# Binder mutations at the interface with a YtoQ family protein

The target was a YtoQ family protein from *Cyclostephanos tholiformis*.

Target sequence: MPVDVVFSGPVTDHAASDDCGGMILGGEPDKYWHDHKGAMINAIRTRNGIEDADVVVVRFGEKYKQWNAAFDAGYASALGKSLIILQQPEHDHPLKEVDAAAMAVARDPVQVVQILRYVLEGTLPG

Starting minibinder sequence: MIYVASDGRTYVARRVDDDFYLFDPDDADDPDAEPATPFLAIIEGIELEVDERGRLTNITFDSEDESQILFVRILR

Predicted structure:
């Protein structure tokens, strides 16, 4: 039987994400250029992932301002992808415009599962 | 192990390189078996759990502090 849904993400672990630029293209002593080199490579996977997706879920971390996640959410929204945000209330004010671009703002991973199950199955009763 | 939503049949997810593929349970331990269906799996600190019918039952994010992104592609 065919696969109905594919779930994916941009990288396999955080160490590879942080260091891929230096490990592949050579080290950078300046932190800015180290991060820049890695970010350019990581963007290939992230951009392709967003472009290929139908639904994009962005979870904002609890304690950090994550400007890059907001950028990715904006990119998904601009491409017309169905955006779901998962965030804690402390982020509501600073992310209000990102949230306005989303189809749903969830507080708990269980809510994300429930949304995806409903969207994929077309009904609530099992 | 990650199941992609399916037709109610049970599959065993097995990693091949950077992707996960669904295998018939009878073939899952055979290194020469071909997948029952192709799929792309998610690996960035996000665990997906499916039931025996391939329906999503849980998502676990491995970090409270860092932001994460999940891509969902619906196949025809």
């Amino acid at each position: 039987m065919p696969v109905d849904v594919v779930f994916s993400g941009p990288v396999t672990d955080h160490a590879a994400s942080d260091d891929c630029g230096g490990m592949i293209l050579g080290g950078e002593p300046d932190k800015y250029w180290h991060d820049h080199k890695g970010a350019m490579i990581n963007a290939i996977r992230t951009r392709n992932g967003i472009e290929d997706a139908d639904v994009v879920v962005v979870r904002f971390g609890e304690k950090y301002k994550q400007w890059n996640a907001a950028f990715d959410a904006g990119y998904a929204s601009a491409l017309g992808k169905s955006l779901i945000i998962l965030q804690q209330p402390e982020h509501d004010h600073p992310l209000k415009e990102v949230d306005a671009a989303a189809m749903a703002v969830a507080r708990d991973p269980v809510q994300v599962v429930q949304i995806l199950r409903y969207v994929l199955e077309g009904t609530l009763p099992g | 192990m990650i199941y992609v939503a399916s037709d109610g049949r049970t599959y065993v997810a097995r990693r091949v390189d950077d992707d996960f593929y669904l295998f018939d349970p009878d073939d899952a331990d055979d290194p020469d078996a071909e997948p029952a269906t192709p799929f792309l799996a998610i690996i960035e600190g996000i665990e997906l759990e499916v039931d025996e019918r391939g329906r999503l039952t849980n998502i676990t994010f491995d970090s409270e502090d860092e932001s994460q992104i999940l891509f969902v592609r619906i196949l025809r």

All complex structures and effects on binding described here were computed rather than measured.

## The binder loop near target Gly9

T37Y + I43G left predicted binding about the same. Binder position 37 made no lasting target contact as either threonine or tyrosine. Ile43, another binder loop residue, made none either, and its glycine replacement only grazed target Gly9 and Val11. The starting design remained the parent sequence, the best so far and the basis for the next variant.

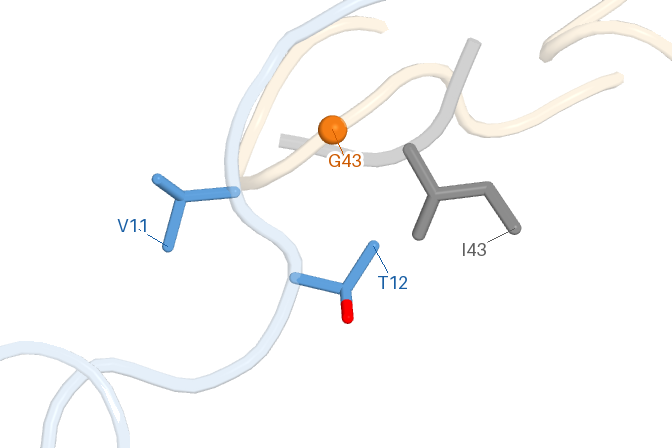
I43G with target Val11 and Thr12, showing the old side chain in gray, the new residue in orange and target residues in blue. Throughout, dashed lines are the polar contacts of just the one model drawn; the text follows the consensus of the predictions, so the two can differ.

I42E was computed to be roughly neutral. Binder Ile42 had only brushed target Gly9, and the glutamate found no steady partner, suggesting that this side chain contributed little. A hydrogen bond from binder Glu66 to target His14 also disappeared. The mutation was not kept.

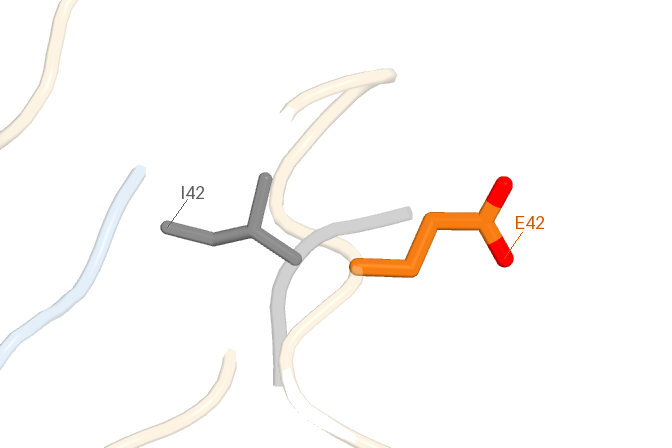
I42E, with the old binder laid onto the new pose and no target residue near enough to draw.

## The hydrophobic surface from target Phe7 to Pro109

With L56Q, predicted binding was weaker. Binder Leu56 had reached from a loop to target Phe7 on a strand and Val113 and Leu116 on a helix. The variant could not be placed confidently on the target and was dropped. A polar amide probably suited this nonpolar patch poorly, since burying it would cost hydrogen bonds to water.

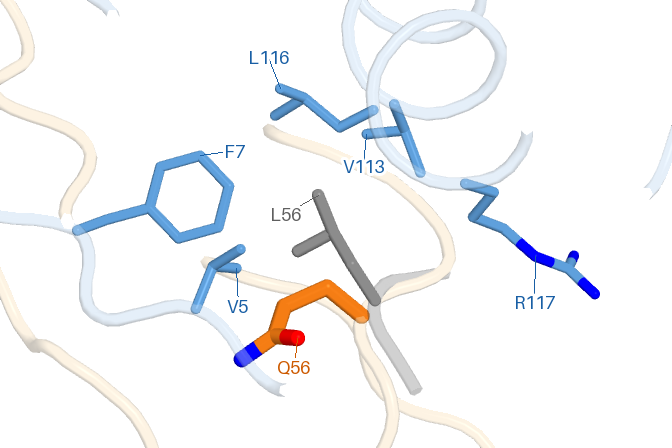
L56Q with target Val5, Phe7, Val113, Leu116 and Arg117.

F61E + E66D was computed to be unfavorable and was discarded. Binder Phe61, on strand 5, had rested against target Arg59, Leu86 and Pro109, while binder Glu66 had hydrogen-bonded to target His14 and, through its backbone, Arg59. No reliable pose emerged for the variant. Replacing a packed aromatic ring with a charge was a plausible cause, but neither mutation was tested alone.

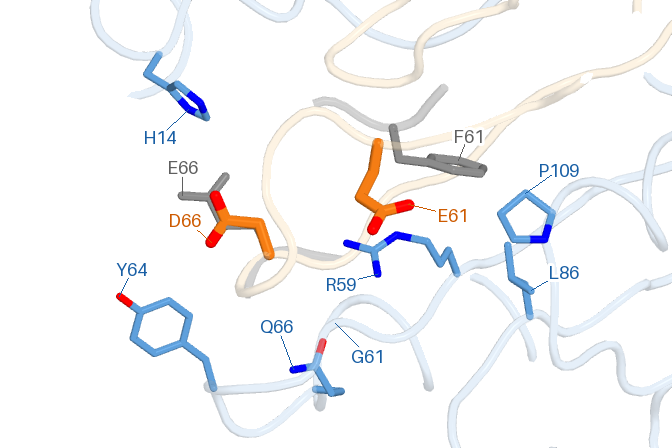
F61E + E66D with target residues including His14, Arg59, Leu86 and Pro109.

## The target strands bearing Val6, Phe7 and Arg59

A5I + Q68H gave stronger predicted binding and became the parent sequence. On binder strand 1, Ala5 had lacked a steady contact, whereas the larger isoleucine reached target Val6. On binder strand 6, His68 preserved the glutamine's hydrogen bonds to target Arg59, including the backbone pairing, and also lay against that residue. Either gain in packing could have helped. The bond from binder Glu66 to target His14 was lost.

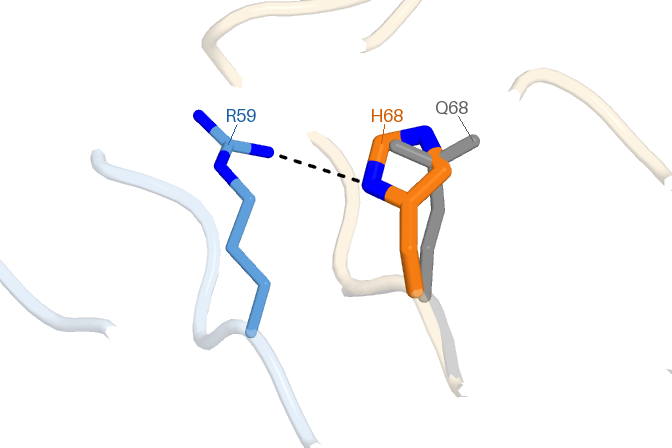
Q68H beside target Arg59.

L75Y made little difference to predicted binding and was not retained. Like the leucine at this end of binder strand 6, tyrosine paired its backbone with target Asp4 and leaned on target Asp4 and Val6, so the ring found no new partner. Elsewhere, binder Asp65 gained a backbone hydrogen bond with target Glu62.

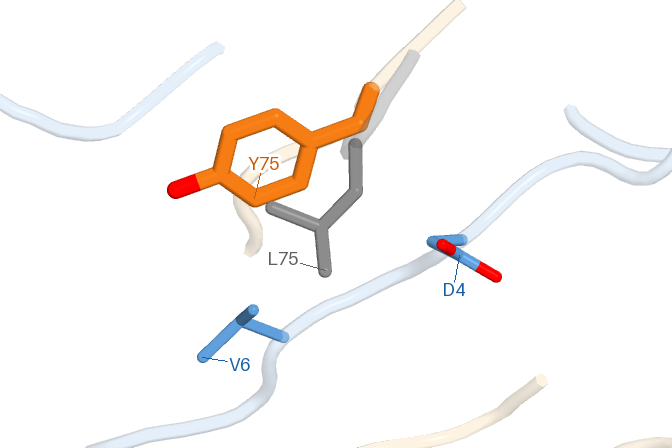
L75Y beside target Asp4 and Val6.

Predicted binding was weaker with D7W, so the parent sequence stood. Neither aspartate nor tryptophan made a persistent target contact from this binder loop, although binder Arg55 lost its packing against target Glu121. The contacts did not clearly explain the result.

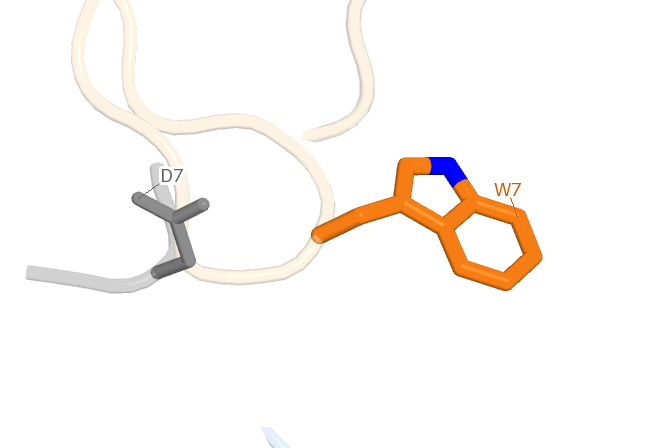
D7W, with the old binder overlaid on the new pose and no target residue within drawing range.

H68E was computed to be about neutral, and histidine stayed. The glutamate maintained backbone pairing with target Arg59 but exchanged the histidine's other hydrogen bond and packing for a salt bridge. Charge pairing and ring packing appeared to be comparable ways of engaging this arginine.

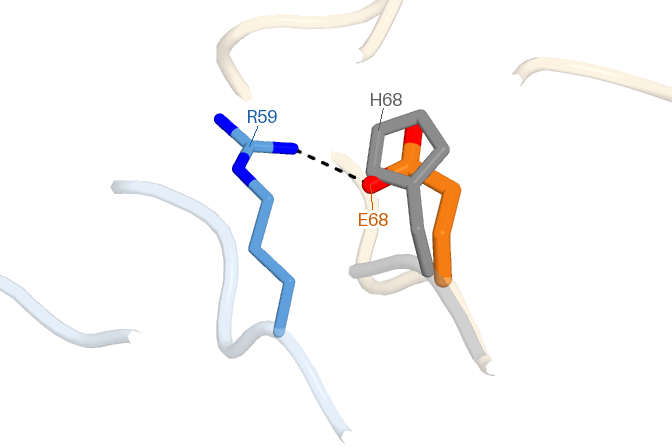
H68E beside target Arg59.

L48A + E66D was computed to be unfavorable and was set aside. Leu48, on binder strand 4, had touched target Phe7, a contact the short alanine could not sustain. Binder Asp66 kept the backbone hydrogen bond to target Arg59 and added a salt bridge to target Lys63. Lost hydrophobic packing may have outweighed that gain, though E66D could also have contributed.

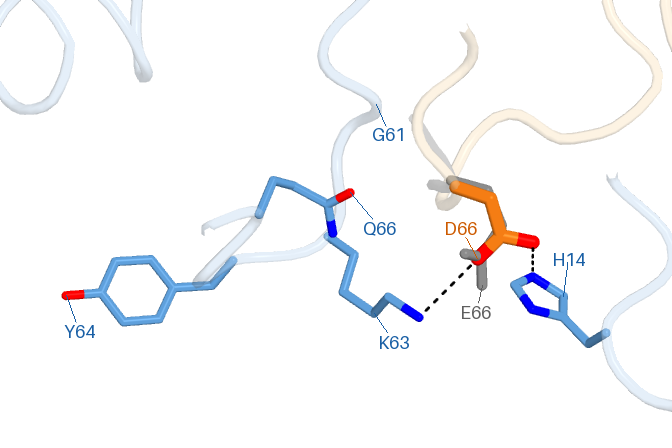
E66D with target His14, Gly61, Lys63, Tyr64 and Gln66.

For D7V + I59M + H68G + L70V, predicted binding was far weaker, and none was kept. Binder Asp7 had lacked a steady contact, but binder Ile59 had met target Val113, and binder His68 and Leu70 had paired with target Arg59 and Val57, respectively. The leucine had also covered target Phe7. The variant's pose was uncertain. Flexible glycine may have loosened strand 6 while the shorter valine reduced packing, but the effects could not be separated.

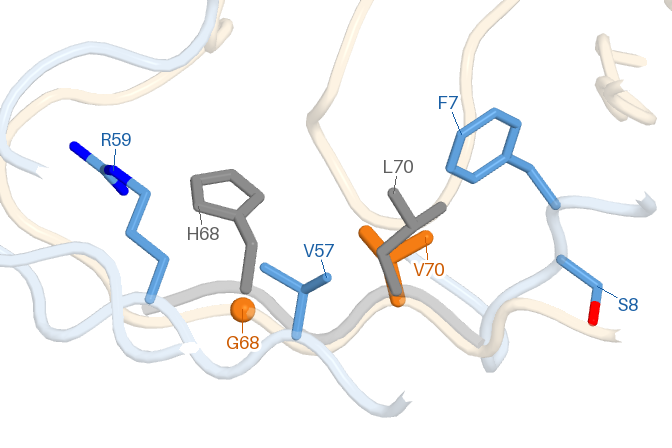
H68G and L70V with target Phe7, Ser8, Val57 and Arg59.

L48I was computed to be favorable and was carried forward. Isoleucine contacted target Phe7 as leucine had. Elsewhere, binder Met1 gained a backbone hydrogen bond to target Asp4 and binder Leu56 gained contact with target Leu116, while some packing against target Thr12 and Glu121 was lost. Beta-branched residues tend to suit strands, so isoleucine may have steadied strand 4 while preserving the hydrophobic contact.

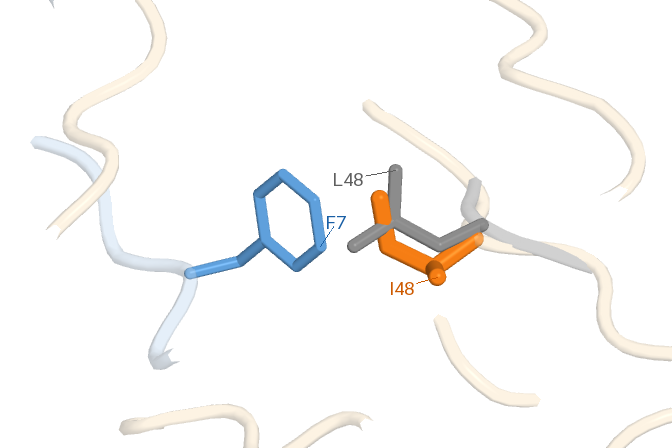
L48I beside target Phe7.

## The target helix at Val113 and the loops at Pro10 and Tyr64

N58D left predicted binding essentially unchanged and was not adopted. Asn58, on binder strand 5, had skimmed target Pro109, Val110 and Val113, and aspartate skimmed only the last. The position was probably too peripheral for the charge to matter.

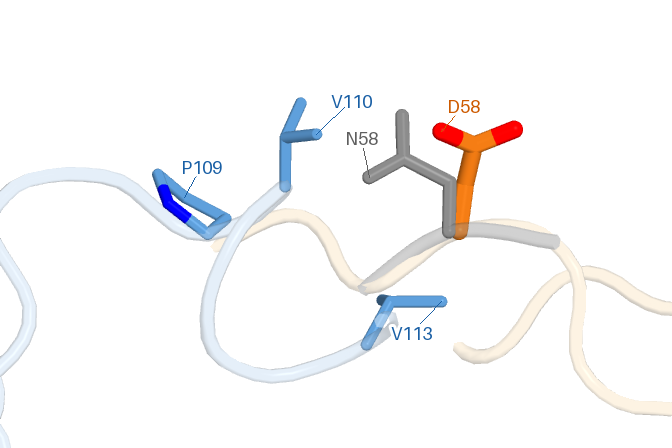
N58D with target Pro109, Val110 and Val113.

With D7N + T10I + E44D + I69V, predicted binding was stronger, and all four entered the parent sequence. Binder Asn7 made a hydrogen bond to target Thr12 that aspartate had lacked, while binder position 10 remained without a steady contact. Binder Asp44 still touched target Pro10 and Val11 but lacked the longer glutamate's hydrogen bonds to the target backbone. On binder strand 6, Val69 kept target Pro10 and Val58 as neighbors and traded target Ile50 and Val56 for Asp72.

The adjoining binder loop also changed its contacts. Its Asp65 and Ser67 gained backbone hydrogen bonds with target Tyr64, and its Glu66 formed a salt bridge with target Lys65, while bonds to target Arg59 and Gln66 were lost. The new polar contacts may have helped, but no single mutation could be credited.

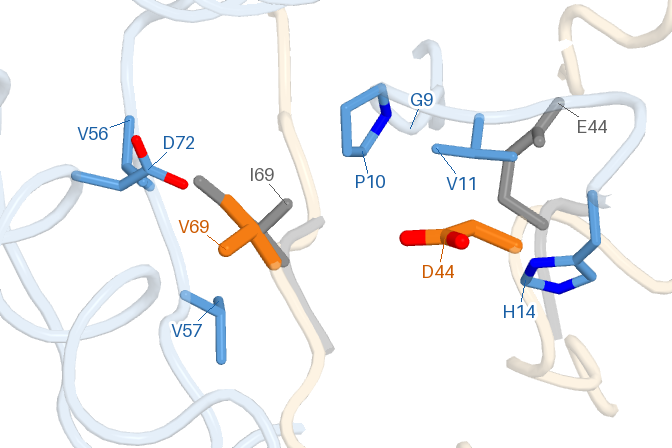
E44D and I69V with target residues including Pro10, Val11, Val56 and Asp72.

V4P + I48M + L70F + F71Y was computed to be strongly unfavorable and was rejected. Binder Pro4 lost the valine's faint contact with target Phe7. Binder Met48 and Phe70 both retained contact with that ring, and the phenylalanine added packing against target Val57 and Leu116. Binder Tyr71 exchanged target Thr46 for Val56.

At the binder's N-terminus, Met1 lost its hydrogen bonds to target Asp4 and Val5, and binder Ile2 lost contact with target Phe7. Proline, which lacks a backbone NH, may have disrupted strand 1, although crowding by the larger aromatics was also possible.

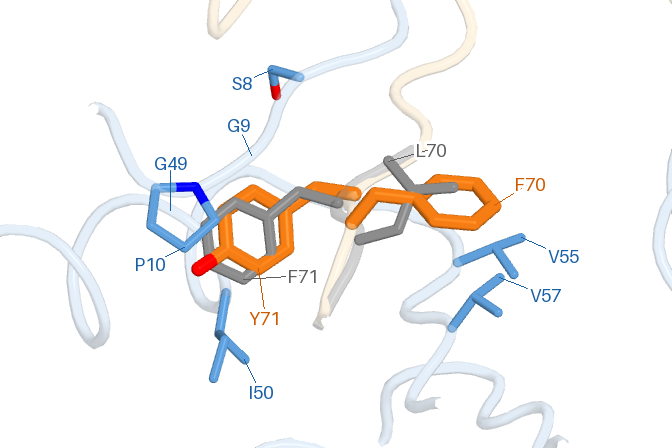
L70F and F71Y with target Ser8, Gly9, Pro10, Gly49, Ile50, Val55 and Val57.

L22F + S63D gave much weaker predicted binding, leaving the parent sequence in place. Binder position 22, on strand 3, had no steady target contact before or after, and binder Asp63 retained the serine's backbone hydrogen bond to target Arg59. Among other shifts, the salt bridge from binder Glu66 to target Lys65 disappeared, as did some packing against target Pro10 and Val112. Extra charge in an already acidic loop or extra bulk within the binder may have been responsible, but the contacts did not settle this.

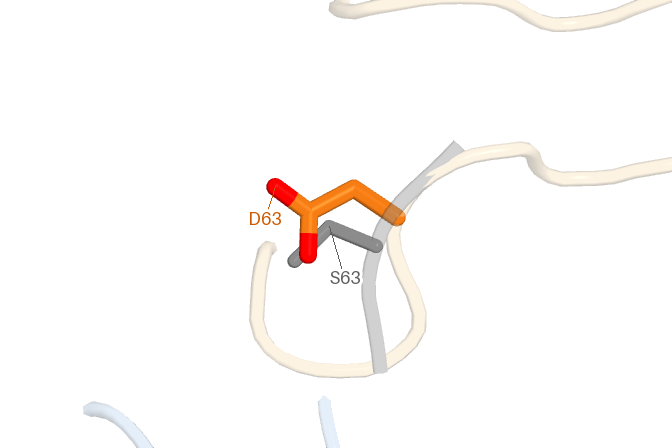
S63D, with no target residue close enough to show.

T57A was computed to be roughly neutral and was not kept. Threonine and alanine on binder strand 5 both made only glancing contact with target Val113, suggesting that the hydroxyl was dispensable. Binder Ile59 lost contact with target Val112 at no evident cost.

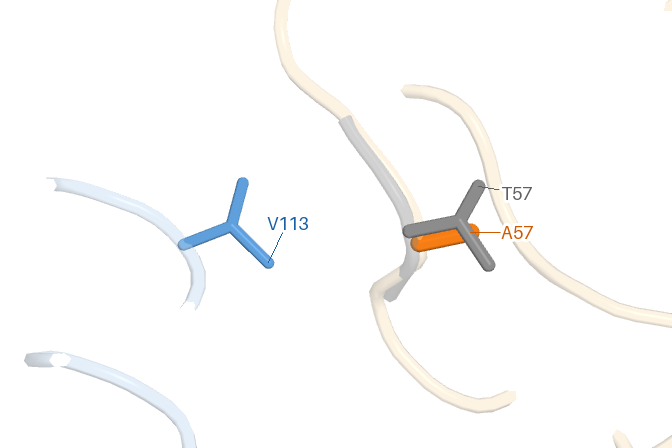
T57A beside target Val113.

## The interface as a whole

The best design carried A5I + D7N + T10I + E44D + L48I + Q68H + I69V. Its predicted binding was far stronger than that of the starting design, and its interface was modelled with confidence.

Final sequence: MIYVISNGRIYVARRVDDDFYLFDPDDADDPDAEPATPFLAIIDGIEIEVDERGRLTNITFDSEDESHVLFVRILR

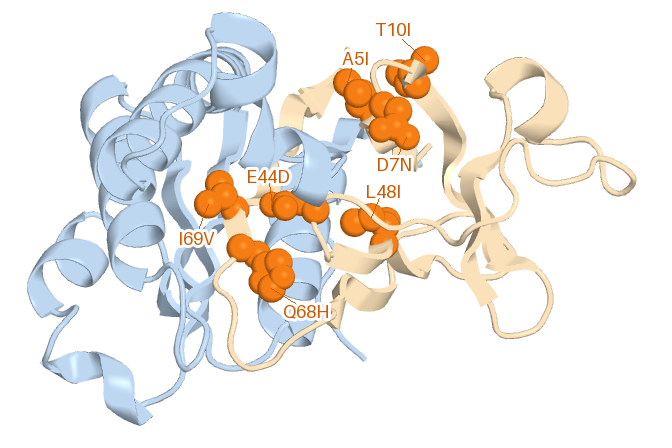
The final complex, with the target in pale blue, the binder in pale orange and side chains that differ from the start as orange spheres.

The predictions favored a binder that paired its strands with the target's. Binder strand 1 ran along target Val5 to Phe7, with the hydrophobic binder Ile5 against target Val6. Strand 6, from binder His68 to Leu75, formed backbone hydrogen bonds with both the Asp4 to Ser8 and Asp54 to Arg59 stretches of the target.

Around this pairing, the models favored nonpolar side chains. Binder Ile48, Leu56, Leu70 and Val72 gathered around target Phe7, with isoleucine preferred to leucine at 48. Binder Ile59 and Phe61 met the helix beginning at target Pro109, and binder Val69 and Phe71 lay against target Pro10. Polar partners completed the interface: histidine or glutamate at binder position 68 for target Arg59, binder Asn7 for target Thr12, and binder Glu66 for target Lys65.

Single mutations argued against glutamine at binder position 56 and tryptophan at 7. Less certainly, because they came in combinations, the predictions disfavored proline or glycine in the binder's pairing strands, alanine at 48, a charge in place of Phe61, and aspartate at 63 or 66.